# Fitting an antibody to an SCP2 domain

One phenylalanine stood out at this site, the only aromatic side chain in a patch of helices, loops and a little strand. It belonged to our target, an SCP2 domain-containing protein from Thermoanaerobaculum.

Target: MELAKLFSQEGGEALRAAINAQERWQKEAAGWTAALGLVVEQSAGSQALLVKLENGTCQEVRPVAEAELEHADFVLRGSESLWRGILSGQVDPVGAVFMGKLKVARGNVMALSARTGAARLLLETAKGVLEGLA

Starting antibody Fv: VH: EVQLVESGGGLVQPGGSLRLSCAASGFTLSSYNISWVRQAPGKGLEWVASINAGSGYTDYADSVKGRFTISADTSKNTAYLQMNSLRAEDTAVYYCARDGEDDFPTSLWGQGTLVTVSS VL: DIQMTQSPSSLSASVGDRVTITCRASQDIGDDLAWYQQKPGKAPKLLIYSTDNLESGVPSRFSGSGSGTDFTLTISSLQPEDFATYYCQQYSYNIYTFGQGTKVEIK

Backbone model:
Amino acid sequence: MELAKLFSQEGGEALRAAINAQERWQKEAAGWTAALGLVVEQSAGSQALLVKLENGTCQEVRPVAEAELEHADFVLRGSESLWRGILSGQVDPVGAVFMGKLKVARGNVMALSARTGAARLLLETAKGVLEGLA
Amino acid sequence: EVQLVESGGGLVQPGGSLRLSCAASGFTLSSYNISWVRQAPGKGLEWVASINAGSGYTDYADSVKGRFTISADTSKNTAYLQMNSLRAEDTAVYYCARDGEDDFPTSLWGQGTLVTVSS
Amino acid sequence: DIQMTQSPSSLSASVGDRVTITCRASQDIGDDLAWYQQKPGKAPKLLIYSTDNLESGVPSRFSGSGSGTDFTLTISSLQPEDFATYYCQQYSYNIYTFGQGTKVEIK
Repeated sequence: MELAKLFSQEGGEALRAAINAQERWQKEAAGWTAALGLVVEQSAGSQALLVKLENGTCQEVRPVAEAELEHADFVLRGSESLWRGILSGQVDPVGAVFMGKLKVARGNVMALSARTGAARLLLETAKGVLEGLA
Repeated sequence: EVQLVESGGGLVQPGGSLRLSCAASGFTLSSYNISWVRQAPGKGLEWVASINAGSGYTDYADSVKGRFTISADTSKNTAYLQMNSLRAEDTAVYYCARDGEDDFPTSLWGQGTLVTVSS
Repeated sequence: DIQMTQSPSSLSASVGDRVTITCRASQDIGDDLAWYQQKPGKAPKLLIYSTDNLESGVPSRFSGSGSGTDFTLTISSLQPEDFATYYCQQYSYNIYTFGQGTKVEIK
């Protein structure tokens, strides 16, 4: 599983389009305005994806340098192997956060917990996108 | 001195129940994940359950789901493993263990408590 | 479910020997791999975390290497106190998985 394919301009646009097409997304993300960062820690730095939401619509998904996440509302950080487990469906991301394996590096965990359905659907959709990009 | 001390092991009949305790000292339980790991006589190590004592989030091995419950009482700085519907294959030394800082693997283990399930 | 397979299941060696134990994961676990030593009647003792980082107080004769699915514990010059059973453990997921162990015996 090559995470770099998801953490690319092509992968980001595919995720943006796919999540907005999900009927469940409209319910789960209703009214949510936030900038989210997904950060994969690697031995030689990191890869990061910025997800911008406006009133429940995913406006933009693109790769960014980690420094560009300085003003994101939430940043989720984890090891590459943890993200592979999440994006393969073997690891529940909510469980990973509450066990302290997936770090909420920016943002309040309790505020993010109010949006667990949307967060899960985003990651489930990312899994499907990554599989399609193979 | 940081340590974990297990207690509550003993002999129990199949179908019976037993509650293990894991008393923590020298650190605050709510800041760490606590796990139970068991070892059947002459066999290897098997993870059983984990709890984040601060959030209360739990996870279990498939072999014990529905029968075992891990919990924590932060006011007593103690974790527990409630074992119900015990089977002969649950016979083991049960260790409690704490994850290392920054989610590194387990660096602190108790001495273990023996549970024997036998008619 | 991530299976961890150790090789060999046992070995005999003399003091001073170089000992190599391997651990193979059924899936890519990055570098989230630990090694433990266990002596009879005692709890396991952490030797190495994150594949190649020695835990405090562990002698430098112990070393780890590998990545992804294939990992190695090496004891460069076996000492009398090193006769024990060794376990690998993956911790890249919420569910921890141990290898079945490798018993190192005196020849």

Structures and binding changes alike came from computation, not the bench. Numbering ran sequentially along each chain. Each mutant was compared with the reference, the best design so far. We began with an antibody that the model could not confidently place on the target.

## 1. Three CDR loops

The first mutant combined heavy-chain p.Asp102Glu and p.Asp103Glu with light-chain p.Ile29Val and p.Ser92Arg, at positions with no reliable contacts yet. Honestly, it looked like a step backward in the prediction. Its placement stayed uncertain, leaving no contacts to explain why.

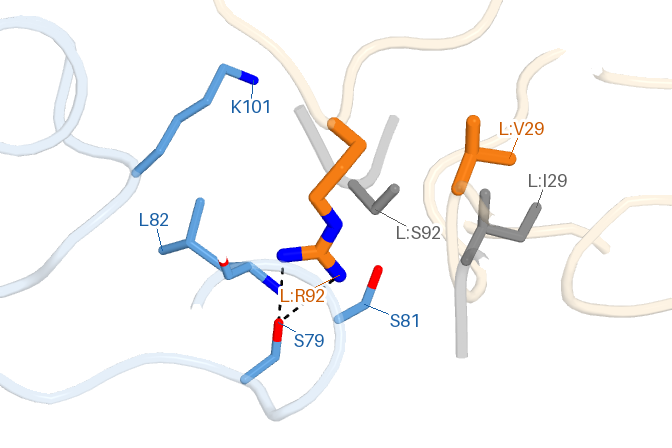
Light-chain p.Ser92Arg and p.Ile29Val near target Ser81, Leu82 and Lys101, with old side chains gray, new ones orange and target residues blue. Here and below, any dashes link polar atoms that lie close in one sampled model; some don't hold up in repeat predictions, and the text doesn't count them.

## 2. Heavy-chain 52

Next came heavy-chain p.Asn52Leu in CDR-H2, again without known contacts. The mutation compromised predicted affinity. Leucine gave up the amide's capacity for hydrogen bonds, but with neither antibody clearly docked, that explanation was only a guess.

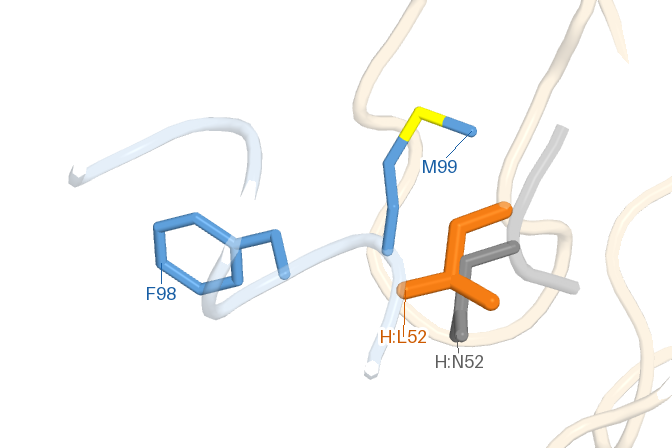
Heavy-chain p.Asn52Leu with target Phe98 and Met99.

## 3. Light-chain 92

Light-chain p.Ser92Leu replaced a small polar CDR-L3 residue whose partners were still unknown. Under this mutation, the modelled interface became stronger, and we had a new reference. The antibody now settled into place, with the leucine against target Ser81 and Leu82. Burying one leucine against another plausibly gave it a hydrophobic foothold.

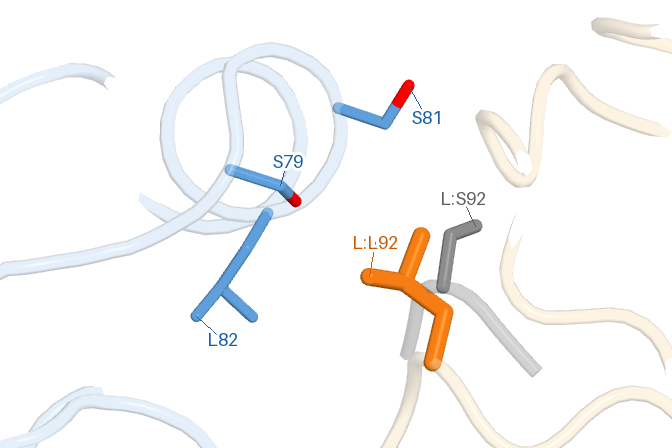
Light-chain p.Ser92Leu with target Ser79, Ser81 and Leu82.

## 4. CDR-L1 and CDR-L3

This mutant carried light-chain p.Asp28Ser, p.Gly30Glu and p.Tyr91Arg. Asp28 had no stable partner, Gly30 grazed target Ser81, and Tyr91 hydrogen-bonded through its backbone to target Lys101. With these included, the binder was expected to fall far short of the reference. It no longer docked convincingly. Arginine may have been repelled by that lysine, though any of the three could have been responsible.

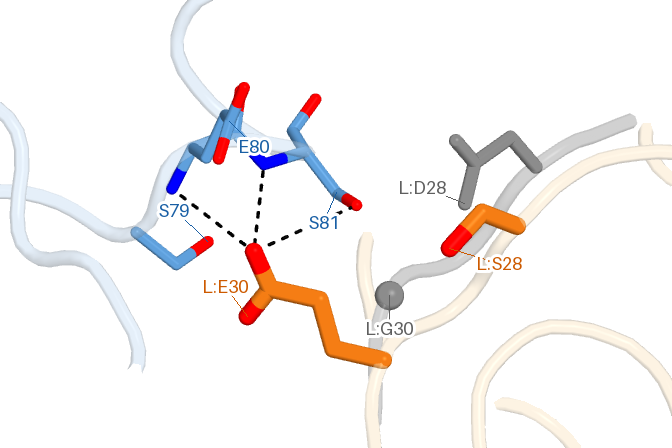
Light-chain p.Gly30Glu and p.Asp28Ser with target Ser79, Glu80 and Ser81.

## 5. Both chains

Heavy-chain p.Leu29Ile and p.Glu101Gly came with light-chain p.Ile95Tyr. None of the old residues touched the target consistently. This variant gained a great deal of predicted affinity and became the reference.

The antibody shifted its position. Heavy-chain Gly101 made a backbone hydrogen bond to target Lys103, and light-chain Asn94 gained one to the backbone of target Gly95. The new isoleucine and tyrosine had no lasting contacts. Glycine's flexibility may have let CDR-H3 settle, but the credit belonged to the set.

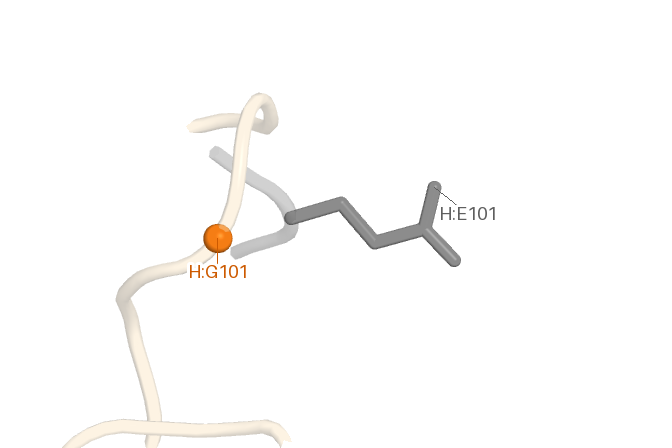
Heavy-chain p.Glu101Gly, with no target residue close enough to draw.

## 6. Heavy-chain 53

Heavy-chain p.Ala53Pro changed a CDR-H2 residue with no regular target contact. The mutant looked like a setback in the model. Proline found no partner either, so contacts did not explain the loss. Its ring may have constrained the loop unfavorably.

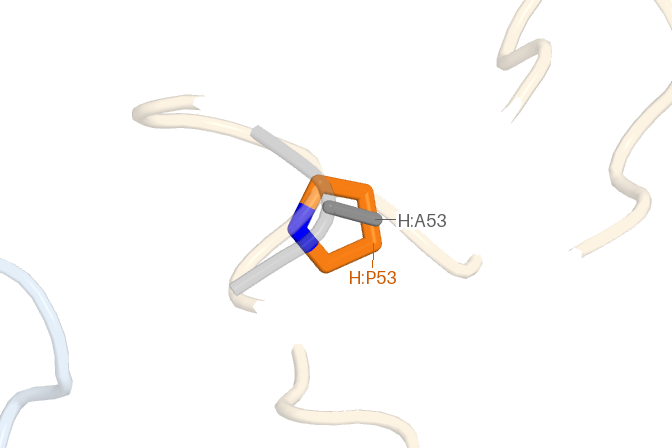
Heavy-chain p.Ala53Pro, with no target residue within drawing range.

## 7. CDR-H2, CDR-H3 and CDR-L3

Here heavy-chain p.Ser55Trp and p.Gly100Lys joined light-chain p.Tyr93Gly and p.Asn94Gln. On the heavy chain, Ser55 rested against target Phe98, while Gly100 had no steady partner. On the light chain, Tyr93 lay against target Leu82, Gly85 and Val91, and Asn94 touched target Met99 besides bonding to target Gly95. Together, the mutations boosted predicted affinity, and all four were carried forward.

Heavy-chain Trp55 spanned target Phe98, Val109 and Met110, a hydrophobic surface that seemed suited to its broad ring. Light-chain Gln94 bonded to the backbone of target Asp92 and pressed against that residue, Gly95 and Met99. Light-chain Gly93 kept only faint contacts, and heavy-chain Lys100 found nothing stable. Light-chain Gln27 traded a hydrogen bond to target Gln90 for packing. Individual contributions remained entangled.

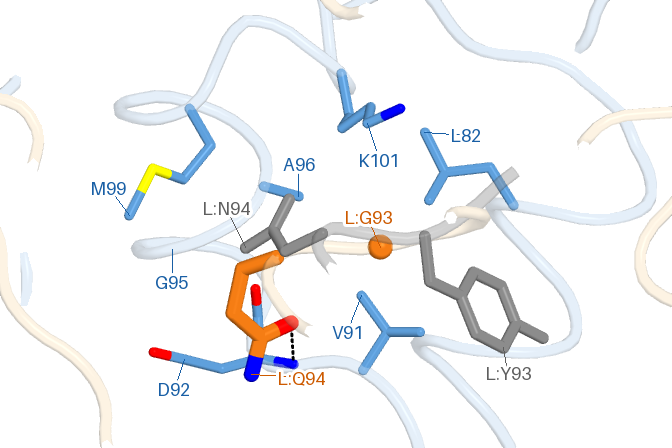
Light-chain p.Asn94Gln and p.Tyr93Gly with target Leu82, Val91, Asp92, Gly95 and Met99.

## 8. Heavy-chain 55

Heavy-chain p.Trp55Thr removed the ring covering target Phe98, Val109 and Met110. Under this mutation, the computed interface became weaker. Threonine still touched Phe98 and bonded to its backbone, and heavy-chain Phe104 picked up target Gly100 and Lys101. But the contacts with Val109 and Met110 were gone, suggesting that hydrophobic reach was worth more here than an added hydrogen bond.

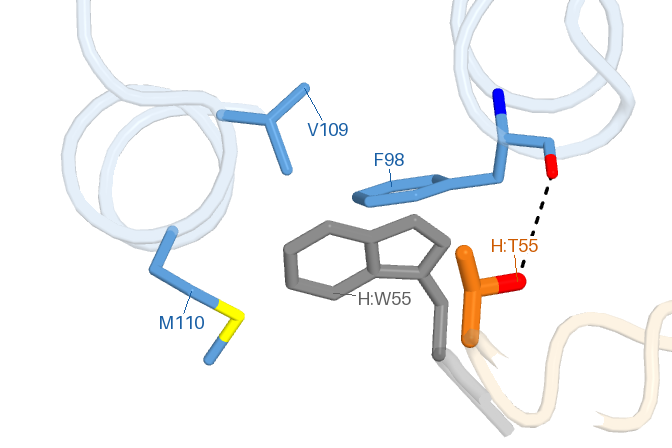
Heavy-chain p.Trp55Thr with target Phe98, Val109 and Met110.

## 9. Light-chain 92 again

Light-chain p.Leu92Ser restored the original residue where leucine had nestled against target Ser81 and Leu82. As long as serine was included, the binder was predicted to badly underperform the reference. The model could no longer place it, despite the other accumulated mutations. That supported the leucine's role as a hydrophobic anchor.

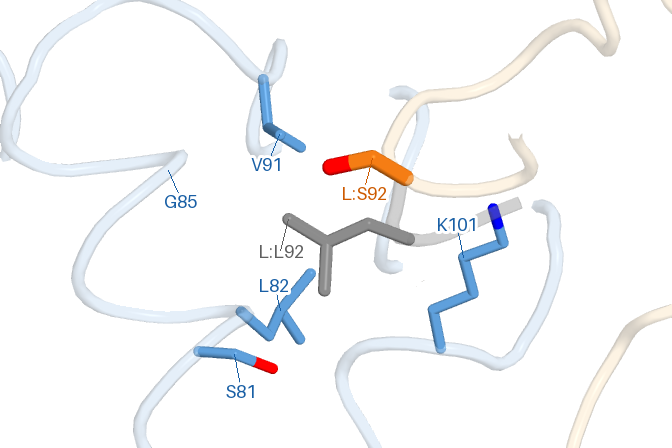
Light-chain p.Leu92Ser with target Ser81, Leu82 and Val91.

## 10. Four similar side chains

This mutant combined heavy-chain p.Asn33Asp, p.Ile51Leu and p.Tyr57Phe with light-chain p.Ile29Leu. Asn33 touched target Met99 and bonded to its backbone. Tyr57 bonded to target Asp92 while lying across target Gly95, Phe98 and Met99. Ile51 merely brushed target Met99, as Ile29 did target Ser81. The variant lost predicted affinity.

Packing survived, but both hydrogen bonds vanished, and a new one from the light-chain Gly93 backbone to target Lys101 apparently did not compensate. Phenylalanine lacked the hydroxyl and aspartate the amide donor, so either substitution could have contributed.

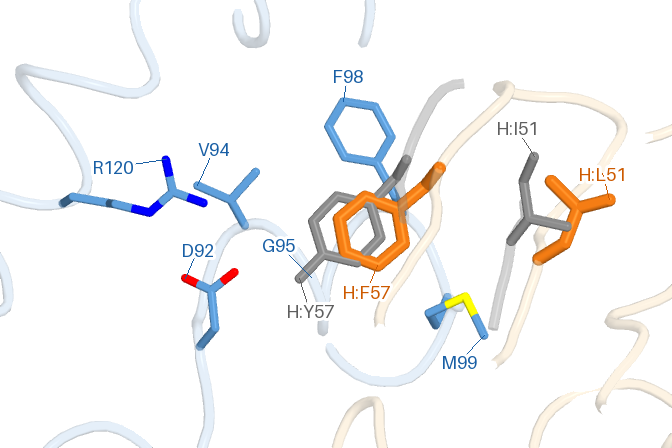
Heavy-chain p.Tyr57Phe and p.Ile51Leu with target Asp92, Gly95, Phe98 and Met99.

## 11. Light-chain 91

Light-chain p.Tyr91Glu altered a residue whose backbone bonded to target Lys101. Honestly, the predicted result looked like a wash, and tyrosine stayed. Glutamate kept the bond, which presumably did not require the ring. Heavy-chain Gly101 and Asp102 gained backbone bonds to target Met99 and Gly100 respectively, and Asp102 also met target Lys101, all without a net benefit.

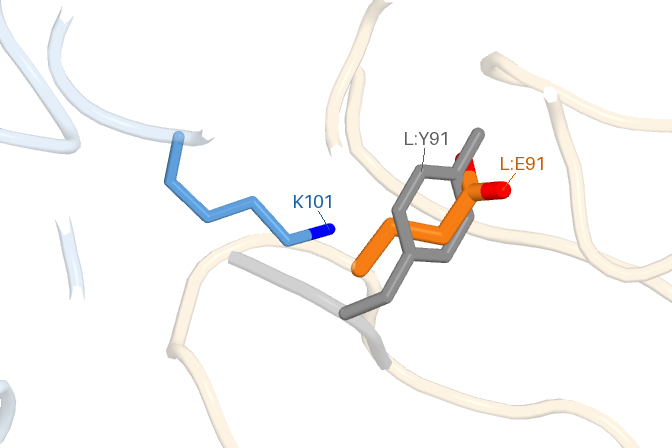
Light-chain p.Tyr91Glu with target Lys101.

## 12. CDR-H2

Heavy-chain p.Ile51Lys, p.Asn52Tyr and p.Tyr57Glu came together. Ile51 skimmed target Met99, Asn52 bonded to the backbone of target Phe98, and Tyr57 bridged target Asp92 and the Phe98–Met99 surface. These mutations severely compromised predicted affinity, leaving no dependable binding geometry. Likely contributors were the missing amide, the missing ring at 57, and an acid placed near target Asp92.

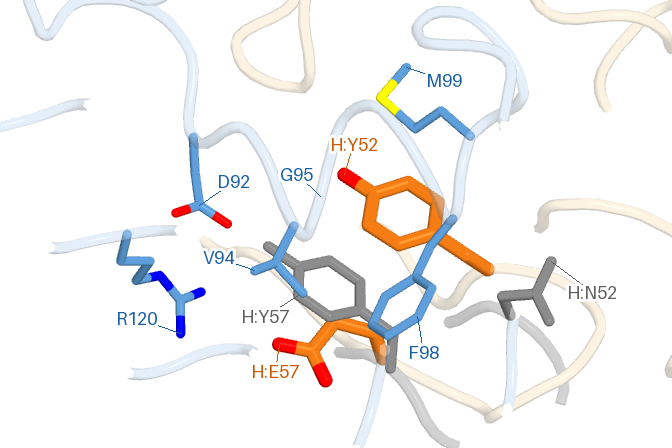
Heavy-chain p.Tyr57Glu and p.Asn52Tyr with target Asp92, Phe98 and Met99.

## 13. CDR-H2 and CDR-L3

Heavy-chain p.Ile51Lys returned with heavy-chain p.Tyr57Arg and light-chain p.Leu92Asp. The old residues had respectively grazed target Met99, lain between target Asp92 and Phe98, and leaned on target Ser81 and Leu82. Under this combination, the modelled interface became much weaker, and the placement uncertain. Arginine might have paired with target Asp92, but three charges had replaced largely nonpolar side chains. Given the serine result, losing the leucine could have sufficed.

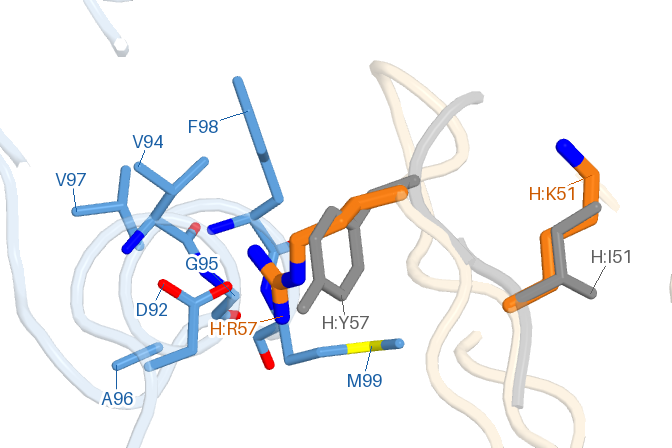
Heavy-chain p.Tyr57Arg and p.Ile51Lys, overlaid on the reference pose, with target Asp92, Phe98 and Met99.

## 14. Three light-chain positions

Next were light-chain p.Ile29Gly, p.Gly93Asn and p.Tyr95Thr. Ile29 brushed target Ser81, and Gly93 lightly touched target Leu82, Val91 and Lys101. Tyr95, in the current reference, bonded to the backbone of target Gln90. With these mutations included, the binder was expected to trail far behind. No trustworthy pose remained. Threonine was probably too short for that bond, and glycine may have loosened CDR-L1, but neither was tested alone.

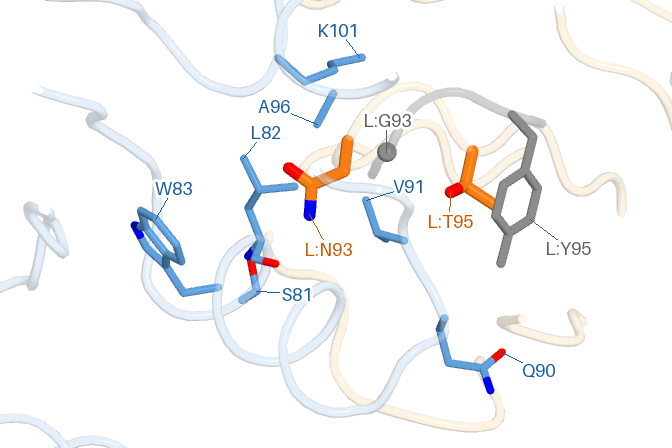
Light-chain p.Gly93Asn and p.Tyr95Thr, overlaid on the reference pose, with target Leu82, Gln90, Val91 and Lys101.

## 15. Two positions on each chain

Heavy-chain p.Ile51Met and p.Trp55Arg accompanied light-chain p.Gly30Arg and p.Tyr95Trp. Ile51 and Gly30 only grazed target Met99 and Ser81, respectively. Trp55 covered target Phe98, Val109 and Met110, and Tyr95 held the backbone of target Gln90. This variant lost much of its predicted affinity, and its docking became unreliable. A charge on the hydrophobic patch and the missing tyrosine hydroxyl were both plausible causes.

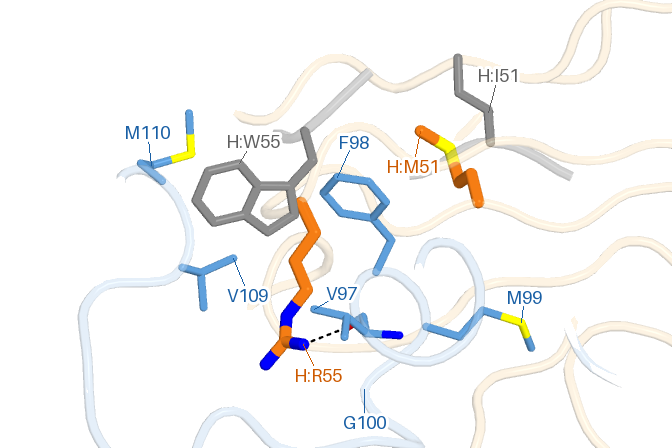
Heavy-chain p.Trp55Arg and p.Ile51Met with target Phe98, Met99, Val109 and Met110.

## What the predictions favored

The best design was mutant 7, with a confidently modelled interface and far better predicted binding than the start. It carried heavy-chain p.Leu29Ile, p.Ser55Trp, p.Gly100Lys and p.Glu101Gly, plus light-chain p.Ser92Leu, p.Tyr93Gly, p.Asn94Gln and p.Ile95Tyr.

Final antibody: VH: EVQLVESGGGLVQPGGSLRLSCAASGFTISSYNISWVRQAPGKGLEWVASINAGWGYTDYADSVKGRFTISADTSKNTAYLQMNSLRAEDTAVYYCARDKGDDFPTSLWGQGTLVTVSS VL: DIQMTQSPSSLSASVGDRVTITCRASQDIGDDLAWYQQKPGKAPKLLIYSTDNLESGVPSRFSGSGSGTDFTLTISSLQPEDFATYYCQQYLGQYYTFGQGTKVEIK

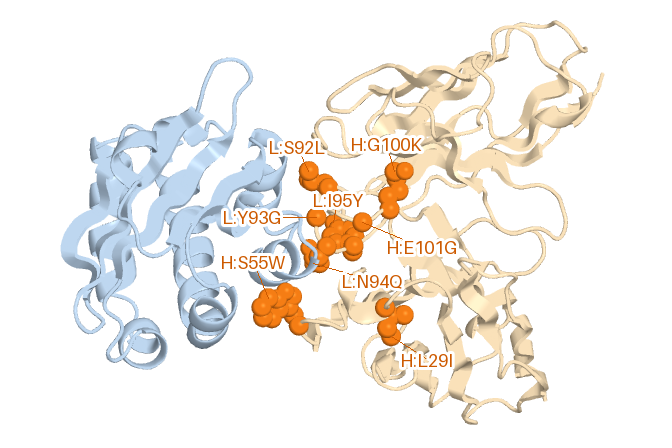
The final complex, with the target pale blue, the binder pale orange and side chains differing from the start as orange spheres.

So what did this target want? The predictions most clearly favored two hydrophobic anchors: light-chain Leu92 against target Ser81 and Leu82, and a broad ring at heavy-chain 55 over target Phe98, Val109 and Met110.

Around them, with less direct evidence, they favored hydrogen-bonding side chains. Heavy-chain Asn33 and Asn52 held the backbone of target Met99 and Phe98, while heavy-chain Tyr57 combined packing with a bond to target Asp92. Light-chain Gln94 and Tyr95 reached the backbone of target Asp92 and Gln90. Acids completed the modelled interface, with heavy-chain Asp103 forming a salt bridge to target Lys103, and light-chain Asp28 another to target Arg84.

Light-chain 91, bonding through its backbone, tolerated glutamate. The predictions argued against small polar residues at either anchor and proline at heavy-chain 53, and against combinations that stripped away hydrogen-bond donors or put charges on the hydrophobic surfaces.